The target is an acetyltransferase family protein from Bacillaceae: MLTDSFVSKDVRLDTWIRNLSNAYEHHILGLVSTTLIMHGGKLIGFYAARVGNLEVEEDEKKQLKGEAYIPSVEILYFVMHKDYEGQGIGSMTMMDLIADLIEANAYMAIRYLFCWSVDVPKTLHFYRNRGFDMMDTQQDGLRLMRFAIPDTRDIQLISEYNDDLLI

The starting binder is a nanobody: EVQLVESGGGLVQPGGSLRLSCAASGFTFSRFAIAWFRQAPGKEREFVAESFPAGEKNYGASVVGRFTMSRDDSKNTVYLQMNSLRAEDTAVYYCAALYYQFGEVALDYWGQGTLVTVSS

Structure prediction before any mutation:
């Protein structure tokens, strides 16, 4: 499924393939986690995410006792092949990512899933329809969109250490 | 107040070299891919090279092996080293900042261009 162009810098590739190549290389470098969406042996989409810090909003500063940044996950790529758009696959993929983050939140703090979206209605609608909040924050023609990860965590317990390790 | 300013263009003989610079300001440099495009008179604008944030680079088929792109995030600047120049490399070279969303360019900012002339 992955082609020679995935590891090639051949510039005859369209923007879709250049984006995929970048996500793949960043995954190999340990800078993002890239997930491929497959159907019938064909690559039909991909997404990439990384650990990121989100600046605390003004209305959150008091609640968070002056923390400057919130541990979160950033979506850098979320791409569906256009022949497979409009079939609910993007929604199912996003729900799977959120479910993975809820589970990961038991082991490392993840308060938000977020992205920087171009600030146009059609694009914002994509994220709003999938449960993201449109924030007032704008930078560089981009709007902050975030999804609050449900907080169902309990403190983890480890109870299998033997008495020889205790002092 | 986004600005991209190209420099380093000029007249050079075939087989020669030039180094172009693109200085960026007014946006979060590390959030954008930076690309070079060129346009020769009477021709369509052509993709030359691209540097994604964190270093992945792509080159146009007509320049691969001859041009090398580098990126200095501390100076908000990219460079295009052009070697083994040919007459067909004569064009106005444009720097662009590209933001991709859903696999396509969703937002772009462009410089004014710098002329490169390759002539004996």
């Amino acid at each position: 499924m992955l082609t020679d162009s995935f590891v090639s810098k051949d510039v005859r590739l369209d923007t879709w393939i250049r984006n995929l190549s970048n996500a793949y290389e960043h995954h190999i470098l340990g800078l993002v986690s890239t997930t491929l969406i497959m159907h019938g042996g064909k690559l039909i989409g991909f997404y990439a995410a990384r650990v990121g810090n989100l600046e605390v909003e003004e209305d959150e500063k008091k609640q968070l006792k002056g923390e400057a940044y919130i541990p979160s996950v950033e979506i850098l790529y979320f791409v569906m092949h256009k022949d497979y758009e409009g079939q609910g696959i993007g929604s199912m993929t996003m729900m799977d990512l959120i479910a993975d983050l809820i589970e990961a939140n038991a082991y490392m703090a993840i308060r938000y899933l977020f992205c920087w979206s171009v600030d146009v209605p059609k694009t914002l609608h994509f994220y709003r329809n999938r449960g993201f909040d449109m924030m007032d924050t704008q930078q560089d023609g981009l709007r902050l969109m975030r999804f609050a990860i449900p907080d169902t965590r309990d403190i983890q317990l480890i109870s299998e250490y033997n008495d020889d390790l205790l002092i | 107040e986004v600005q991209l300013v190209e420099s380093g263009g000029g007249l050079v003989q075939p087989g020669g070299s030039l180094r172009l610079s693109c200085a960026a300001s007014g946006f979060t440099f590390s959030r954008f891919a930076i690309a070079w495009f060129r346009q020769a008179p009477g021709k369509e604008r052509e993709f030359v090279a691209e540097s994604f944030p964190a270093g992945e680079k792509n080159y146009g088929a007509s320049v691969v092996g001859r041009f090398t792109m580098s990126r200095d995030d501390s100076k908000n600047t990219v460079y295009l080293q052009m070697n083994s120049l040919r007459a067909e490399d004569t064009a106005v070279y444009y720097c662009a900042a590209l933001y991709y969303q859903f696999g396509e360019v969703a937002l772009d900012y462009w410089g004014q261009g710098t002329l490169v002339t390759v002539s004996s």

The site includes a helical stretch around target T15, R18 and E25, a partly aromatic patch at target T123, F126 and Y127, and strands and a loop carrying target W116, V118, D140 and L142. Residues not marked as the target's belong to the binder, whose numbering is sequential rather than by an antibody scheme. All structures and outcomes here are computed, not measured. Each variant is built on the parent, the best design so far.

Problem: Is the variant with K57L, N58Q, Y100P and F102L an upgrade or a downgrade for binding?

Solution: A large predicted downgrade. In the parent, N58 lies against target R18, Y100 hydrogen-bonds to that arginine, and F102 rests on the aromatic patch; K57 has no steady contact. The variant cannot be placed reliably. Losing the CDR3 rings is a plausible cause, though no mutation is isolated.

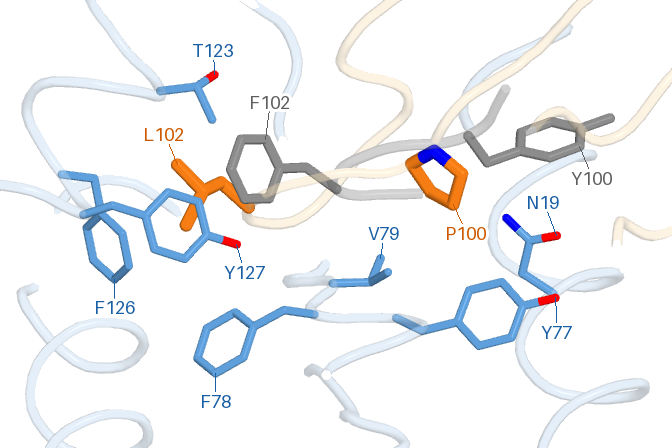
F102L and Y100P near target N19, F126 and Y127, with old side chains gray, new ones orange and target residues blue. Only one of the repeated predictions is pictured each time, with dashes for its possible hydrogen bonds; the description keeps to bonds found in a majority of the models.

Problem: Does binding survive F52L and A106V intact?

Solution: No, it is predicted to weaken sharply, leaving the pose uncertain. The parent's F52 lies against target R18 and N22, and A106 against target V118. Leucine may cover less surface than the ring, or branched valine may fit poorly.

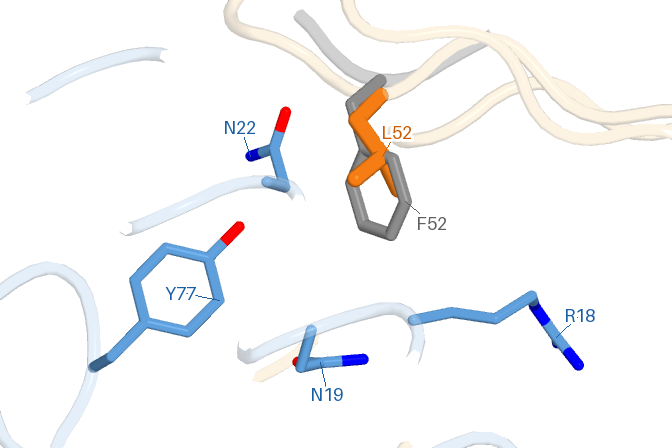
F52L, overlaid on the parent's pose, near target R18 and N22.

Problem: True or false: Q101K would favor binding.

Solution: False; it strongly disfavors predicted binding, and no dependable pose emerges. Q101 hydrogen-bonds to target S117 and the backbone of target V118. Its amide can both donate and accept hydrogen bonds, so lysine, a longer, charged donor, probably cannot substitute.

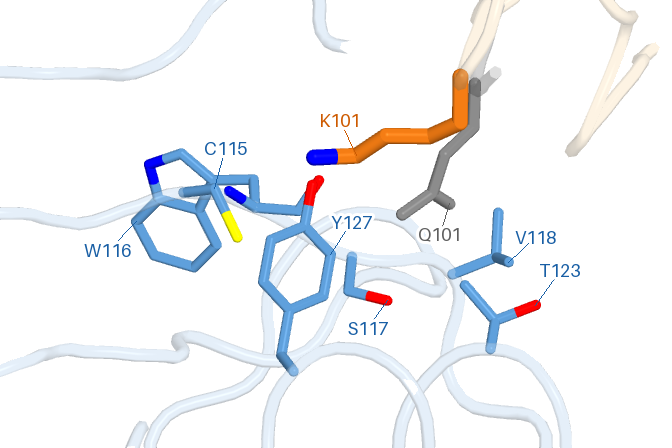
Q101K, overlaid on the parent's pose, near target S117, V118 and T123.

Problem: What is the net effect of A106E on binding?

Solution: Essentially none is predicted, so the parent stays. Glutamate rests against target V118 as alanine does, suggesting room for a longer side chain here.

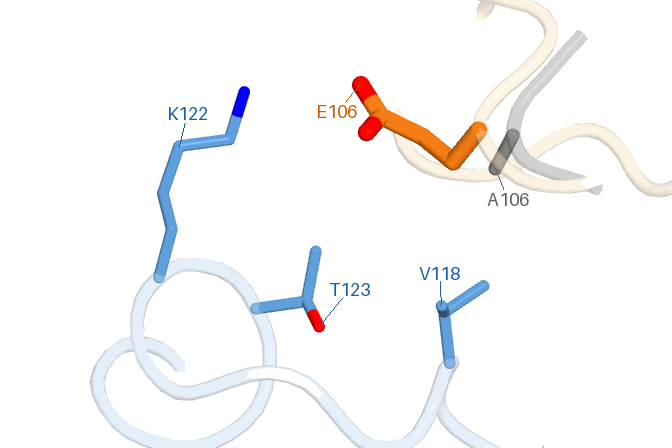
A106E near target V118, K122 and T123.

Problem: Is G103L an upgrade or a downgrade?

Solution: A predicted downgrade. The backbone of G103 hydrogen-bonds to target T15, while the leucine variant has no trustworthy placement. A bulky, wholly nonpolar side chain may suit this part of CDR3 poorly.

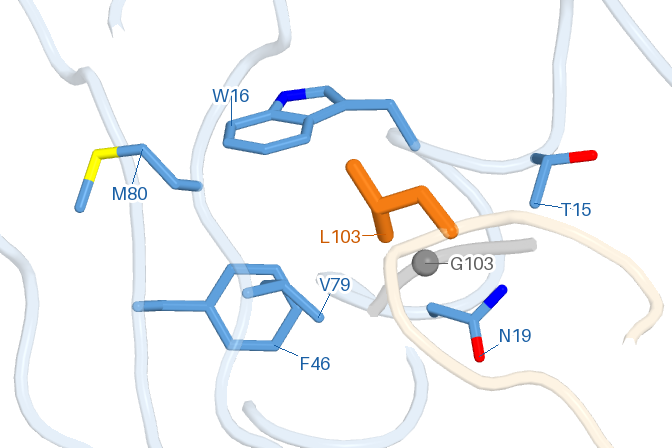
G103L near target T15, W16 and V79.

Problem: Does binding survive Y100L and G103S?

Solution: No, modelled binding falls steeply and the pose is unresolved. Leucine cannot reproduce the hydrogen bond from Y100 to target R18 and may cover target T15 and N19 less well. Serine could also restrict the backbone at 103.

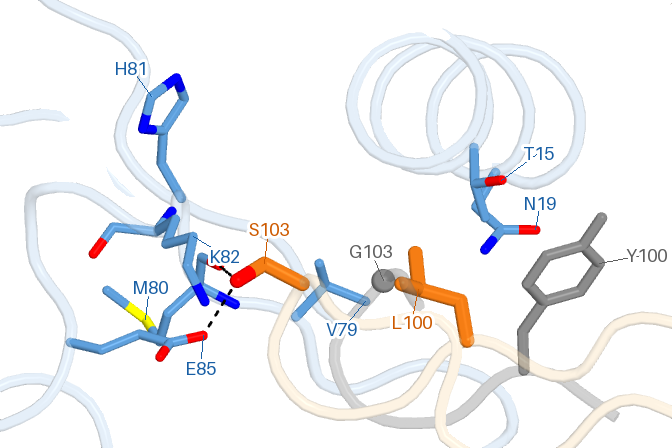
G103S and Y100L near target T15, N19 and V79.

Problem: True or false: F27L, Y99E, Y100N and Y109P together would favor binding.

Solution: False; the prediction is far worse, with no settled pose. In the parent, F27 touches target D140, while Y99, Y100 and Y109 hydrogen-bond to target W116, R18 and D140, respectively. Removing these rings probably costs both packing and polar anchoring.

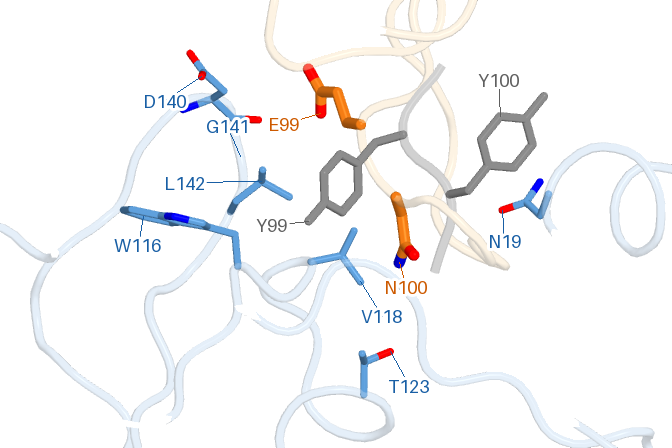
Y100N and Y99E, overlaid on the parent's pose, near target N19, W116 and L142.

Problem: What is the net effect of P53G?

Solution: A gain in predicted binding, and this variant becomes the parent. In CDR2, P53 makes a backbone hydrogen bond to target H26. G53 only grazes that histidine, but the backbone of F52 takes up the bond. Glycine's flexibility may let the loop settle more comfortably.

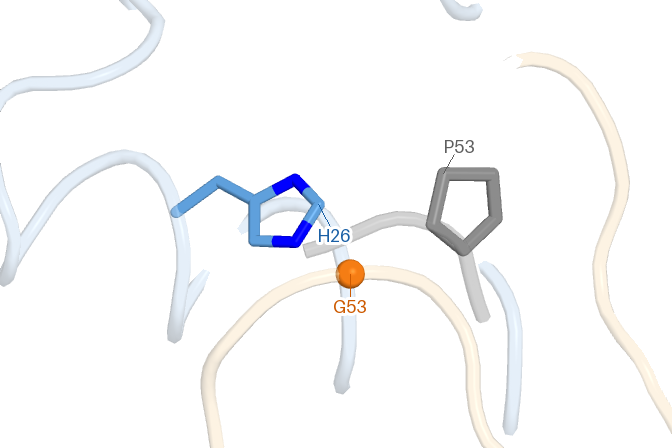
P53G beside target H26.

Problem: Is Y100R with F102G an upgrade or a downgrade?

Solution: A large predicted downgrade, without a reliable pose. Arginine brings positive charge to a position that bonds with target R18, and glycine removes the ring from the aromatic patch. Either could be responsible.

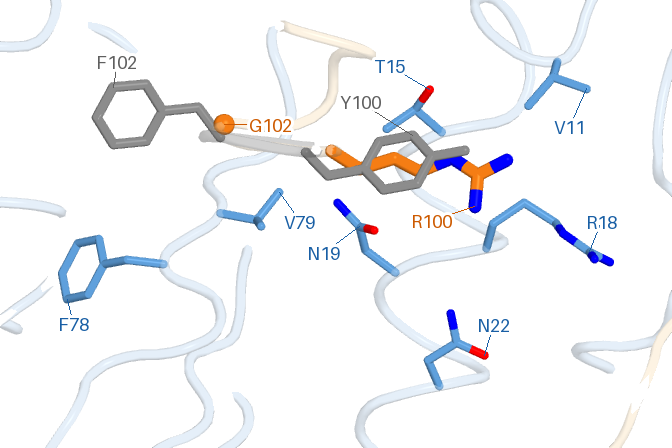
Y100R and F102G near target R18, N19 and F78.

Problem: Does binding survive G26L and N58H intact?

Solution: Yes, and it is predicted to improve, so both are kept. In CDR1, L26 presses against target D140, which glycine hardly reaches, and V2 and the F27 backbone gain contacts there, although R31 loses its salt bridge to it. H58 lies against target R18 as asparagine does. Fuller packing around target D140 may explain the gain, but the mutations are not tested apart.

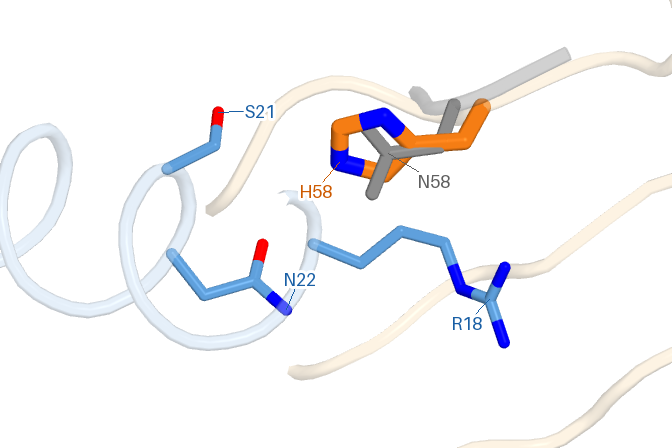
N58H near target R18, S21 and N22.

Problem: True or false: G103N would favor binding.

Solution: False; predicted binding is about the same, and G103 stays. Asparagine trades the backbone bond to target T15 for one to the backbone of target W16, and touches target V79, while Y100 loses its bond to target R18. These changes may cancel, with the amide offering a compensation that leucine cannot.

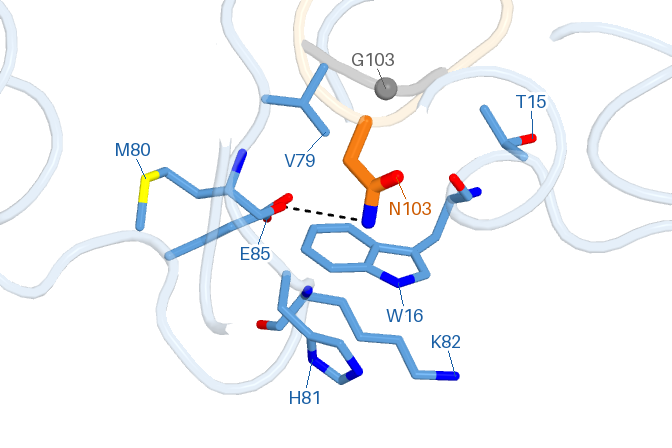
G103N near target T15, W16 and V79.

Problem: What is the net effect of G53P and F102Y?

Solution: A loss in computed binding. Proline undoes an earlier gain and holds no steady contact. Y102 keeps target F126 but loses target T123 and Y127, so the patch may accommodate the added hydroxyl poorly, though the reversion alone might explain the loss.

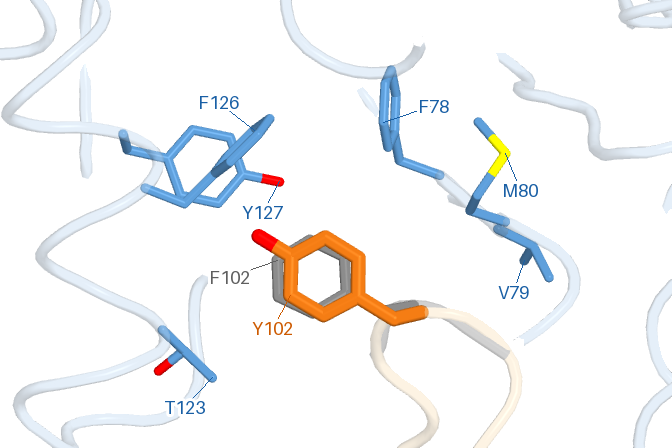
F102Y near target T123, F126 and Y127.

Problem: Is the variant with L26Q, F27I, G53S and E56W an upgrade or a downgrade?

Solution: A predicted downgrade, with a shifted pose. Q26 only brushes target D140, and I27 touches it without the former backbone bond. S53 has no lasting contact, and W56 lies against target E25 but also loses a backbone bond. A looser hold by both CDR1 and CDR2 is a possible cause.

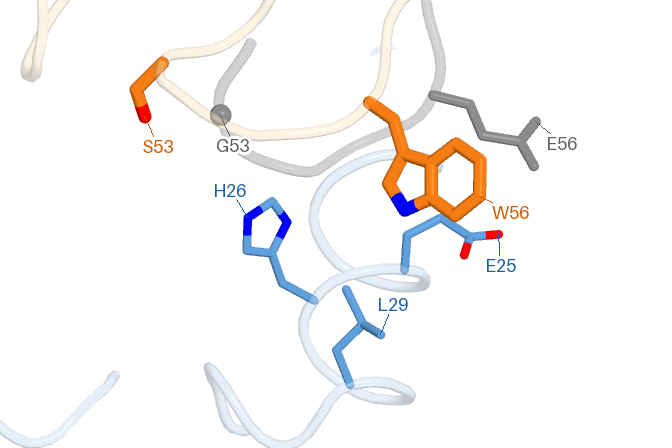
E56W and G53S near target E25, H26 and L29.

Problem: Does binding survive T28M, E56F, L98E and A106E intact?

Solution: Yes, predicted binding improves, and all four are carried forward in a shifted pose. M28 gives up threonine's side-chain bond to target D140 but reaches the nonpolar surfaces of target W116 and L142. F56 lies on target S21 and E25, removing a like-charge pairing with the latter. Where L98 has no steady contact, E98 forms a salt bridge with target R12, as E50 now does. E106, neutral alone earlier, stays on target V118. Better packing and charge matching probably share the credit.

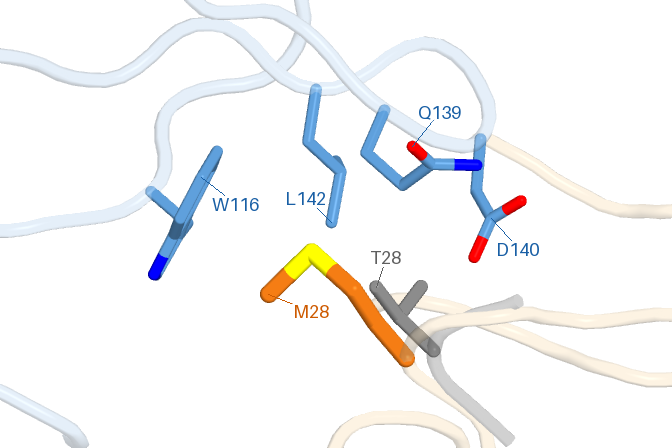
T28M near target W116, Q139, D140 and L142.

Problem: True or false: L26G, M28T, F56G and Y99F together would favor binding.

Solution: False; expected binding is far weaker, and the pose is uncertain. The first three shrink side chains that touch target D140, W116 and E25, respectively. Y99F removes the hydroxyl that bonds to the backbone of target W116. Their separate costs are unknown.

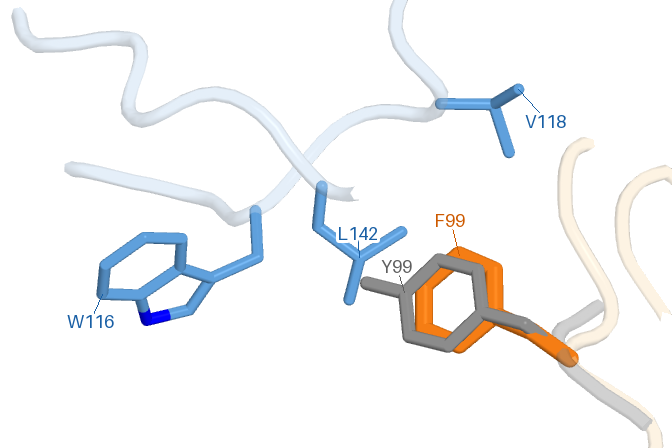
Y99F near target W116, V118 and L142.

Problem: What is the net effect of Y99D and Y109F?

Solution: A large predicted loss. D99 scarcely reaches target V118 and L142, F109 only skims target D140, and both tyrosines' hydrogen bonds to the target backbone disappear. Short, charged aspartate seems a poor match for the nonpolar surface under Y99.

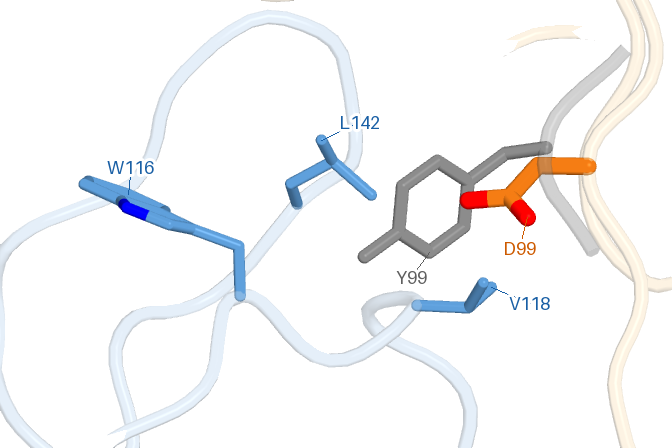
Y99D near target W116, V118 and L142.

Problem: Is the variant with R31K, F32M, Y100L and Y109Q an upgrade or a downgrade?

Solution: A steep predicted downgrade, with no convincing pose. In the parent, R31 pairs with target E74, F32 covers target D140 and L142, and Y100 and Y109 supply hydrogen bonds. Lysine keeps the charge, so the lost aromatics seem the likelier cause.

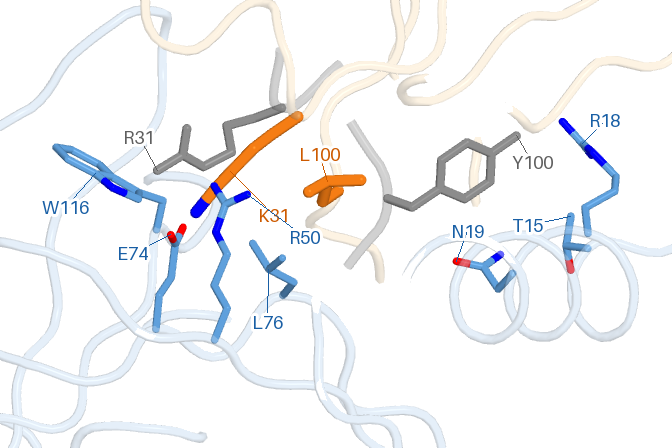
Y100L and R31K, overlaid on the parent's pose, near target R18, R50 and E74.

Problem: Does binding survive F56H intact?

Solution: Yes, predicted binding is about unchanged, and F56 stays. Histidine gives up contact with target S21 but hydrogen-bonds to target E25, apparently an even trade.

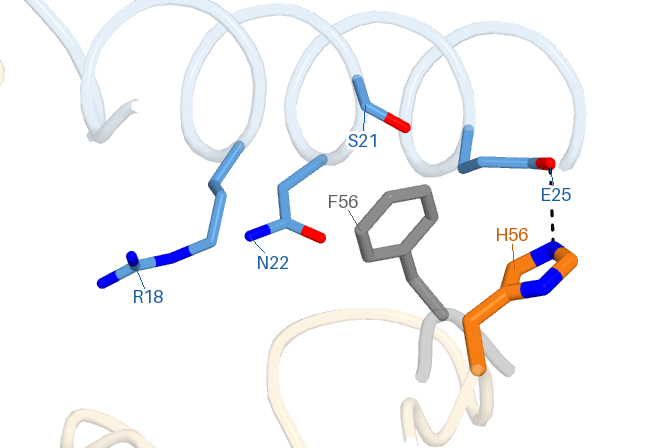
F56H near target S21, N22 and E25.

The best design carries G26L, T28M, P53G, E56F, N58H, L98E and A106E. Its interface is confidently modelled, and it is predicted to bind far better than the start: EVQLVESGGGLVQPGGSLRLSCAASLFMFSRFAIAWFRQAPGKEREFVAESFGAGFKHYGASVVGRFTMSRDDSKNTVYLQMNSLRAEDTAVYYCAAEYYQFGEVELDYWGQGTLVTVSS

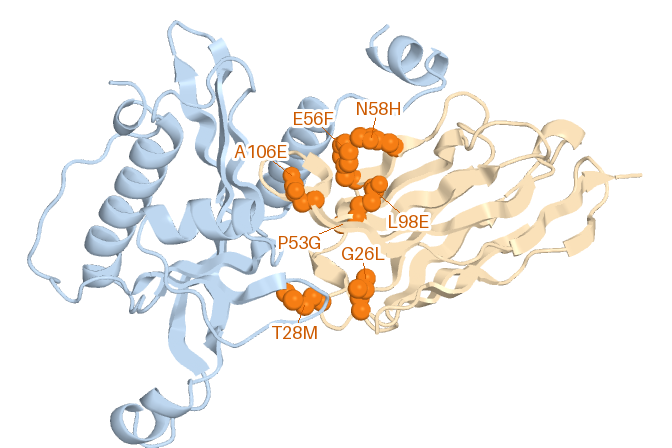
The final complex, with the target pale blue, the binder pale orange and side chains that differ from the start as orange spheres.

For this target, the predictions favor keeping the core of CDR3: tyrosines at 99 and 109 to bond with the target backbone, Y100 beside target T15 and R18, the Q101 amide at target S117, and F102 on the aromatic patch. Among these, only Q101 is tested alone.

Around that core, they favor flexible glycine at 53 and, on the evidence of combined mutations, nonpolar side chains at 26 and 28, a modest uncharged ring at 56, and glutamate at 98 facing target R12. Position 106 accepts alanine or glutamate, and 103 glycine or asparagine. They disfavor lysine at 101, leucine at 103, and combinations that strip the aromatic rings from CDR3.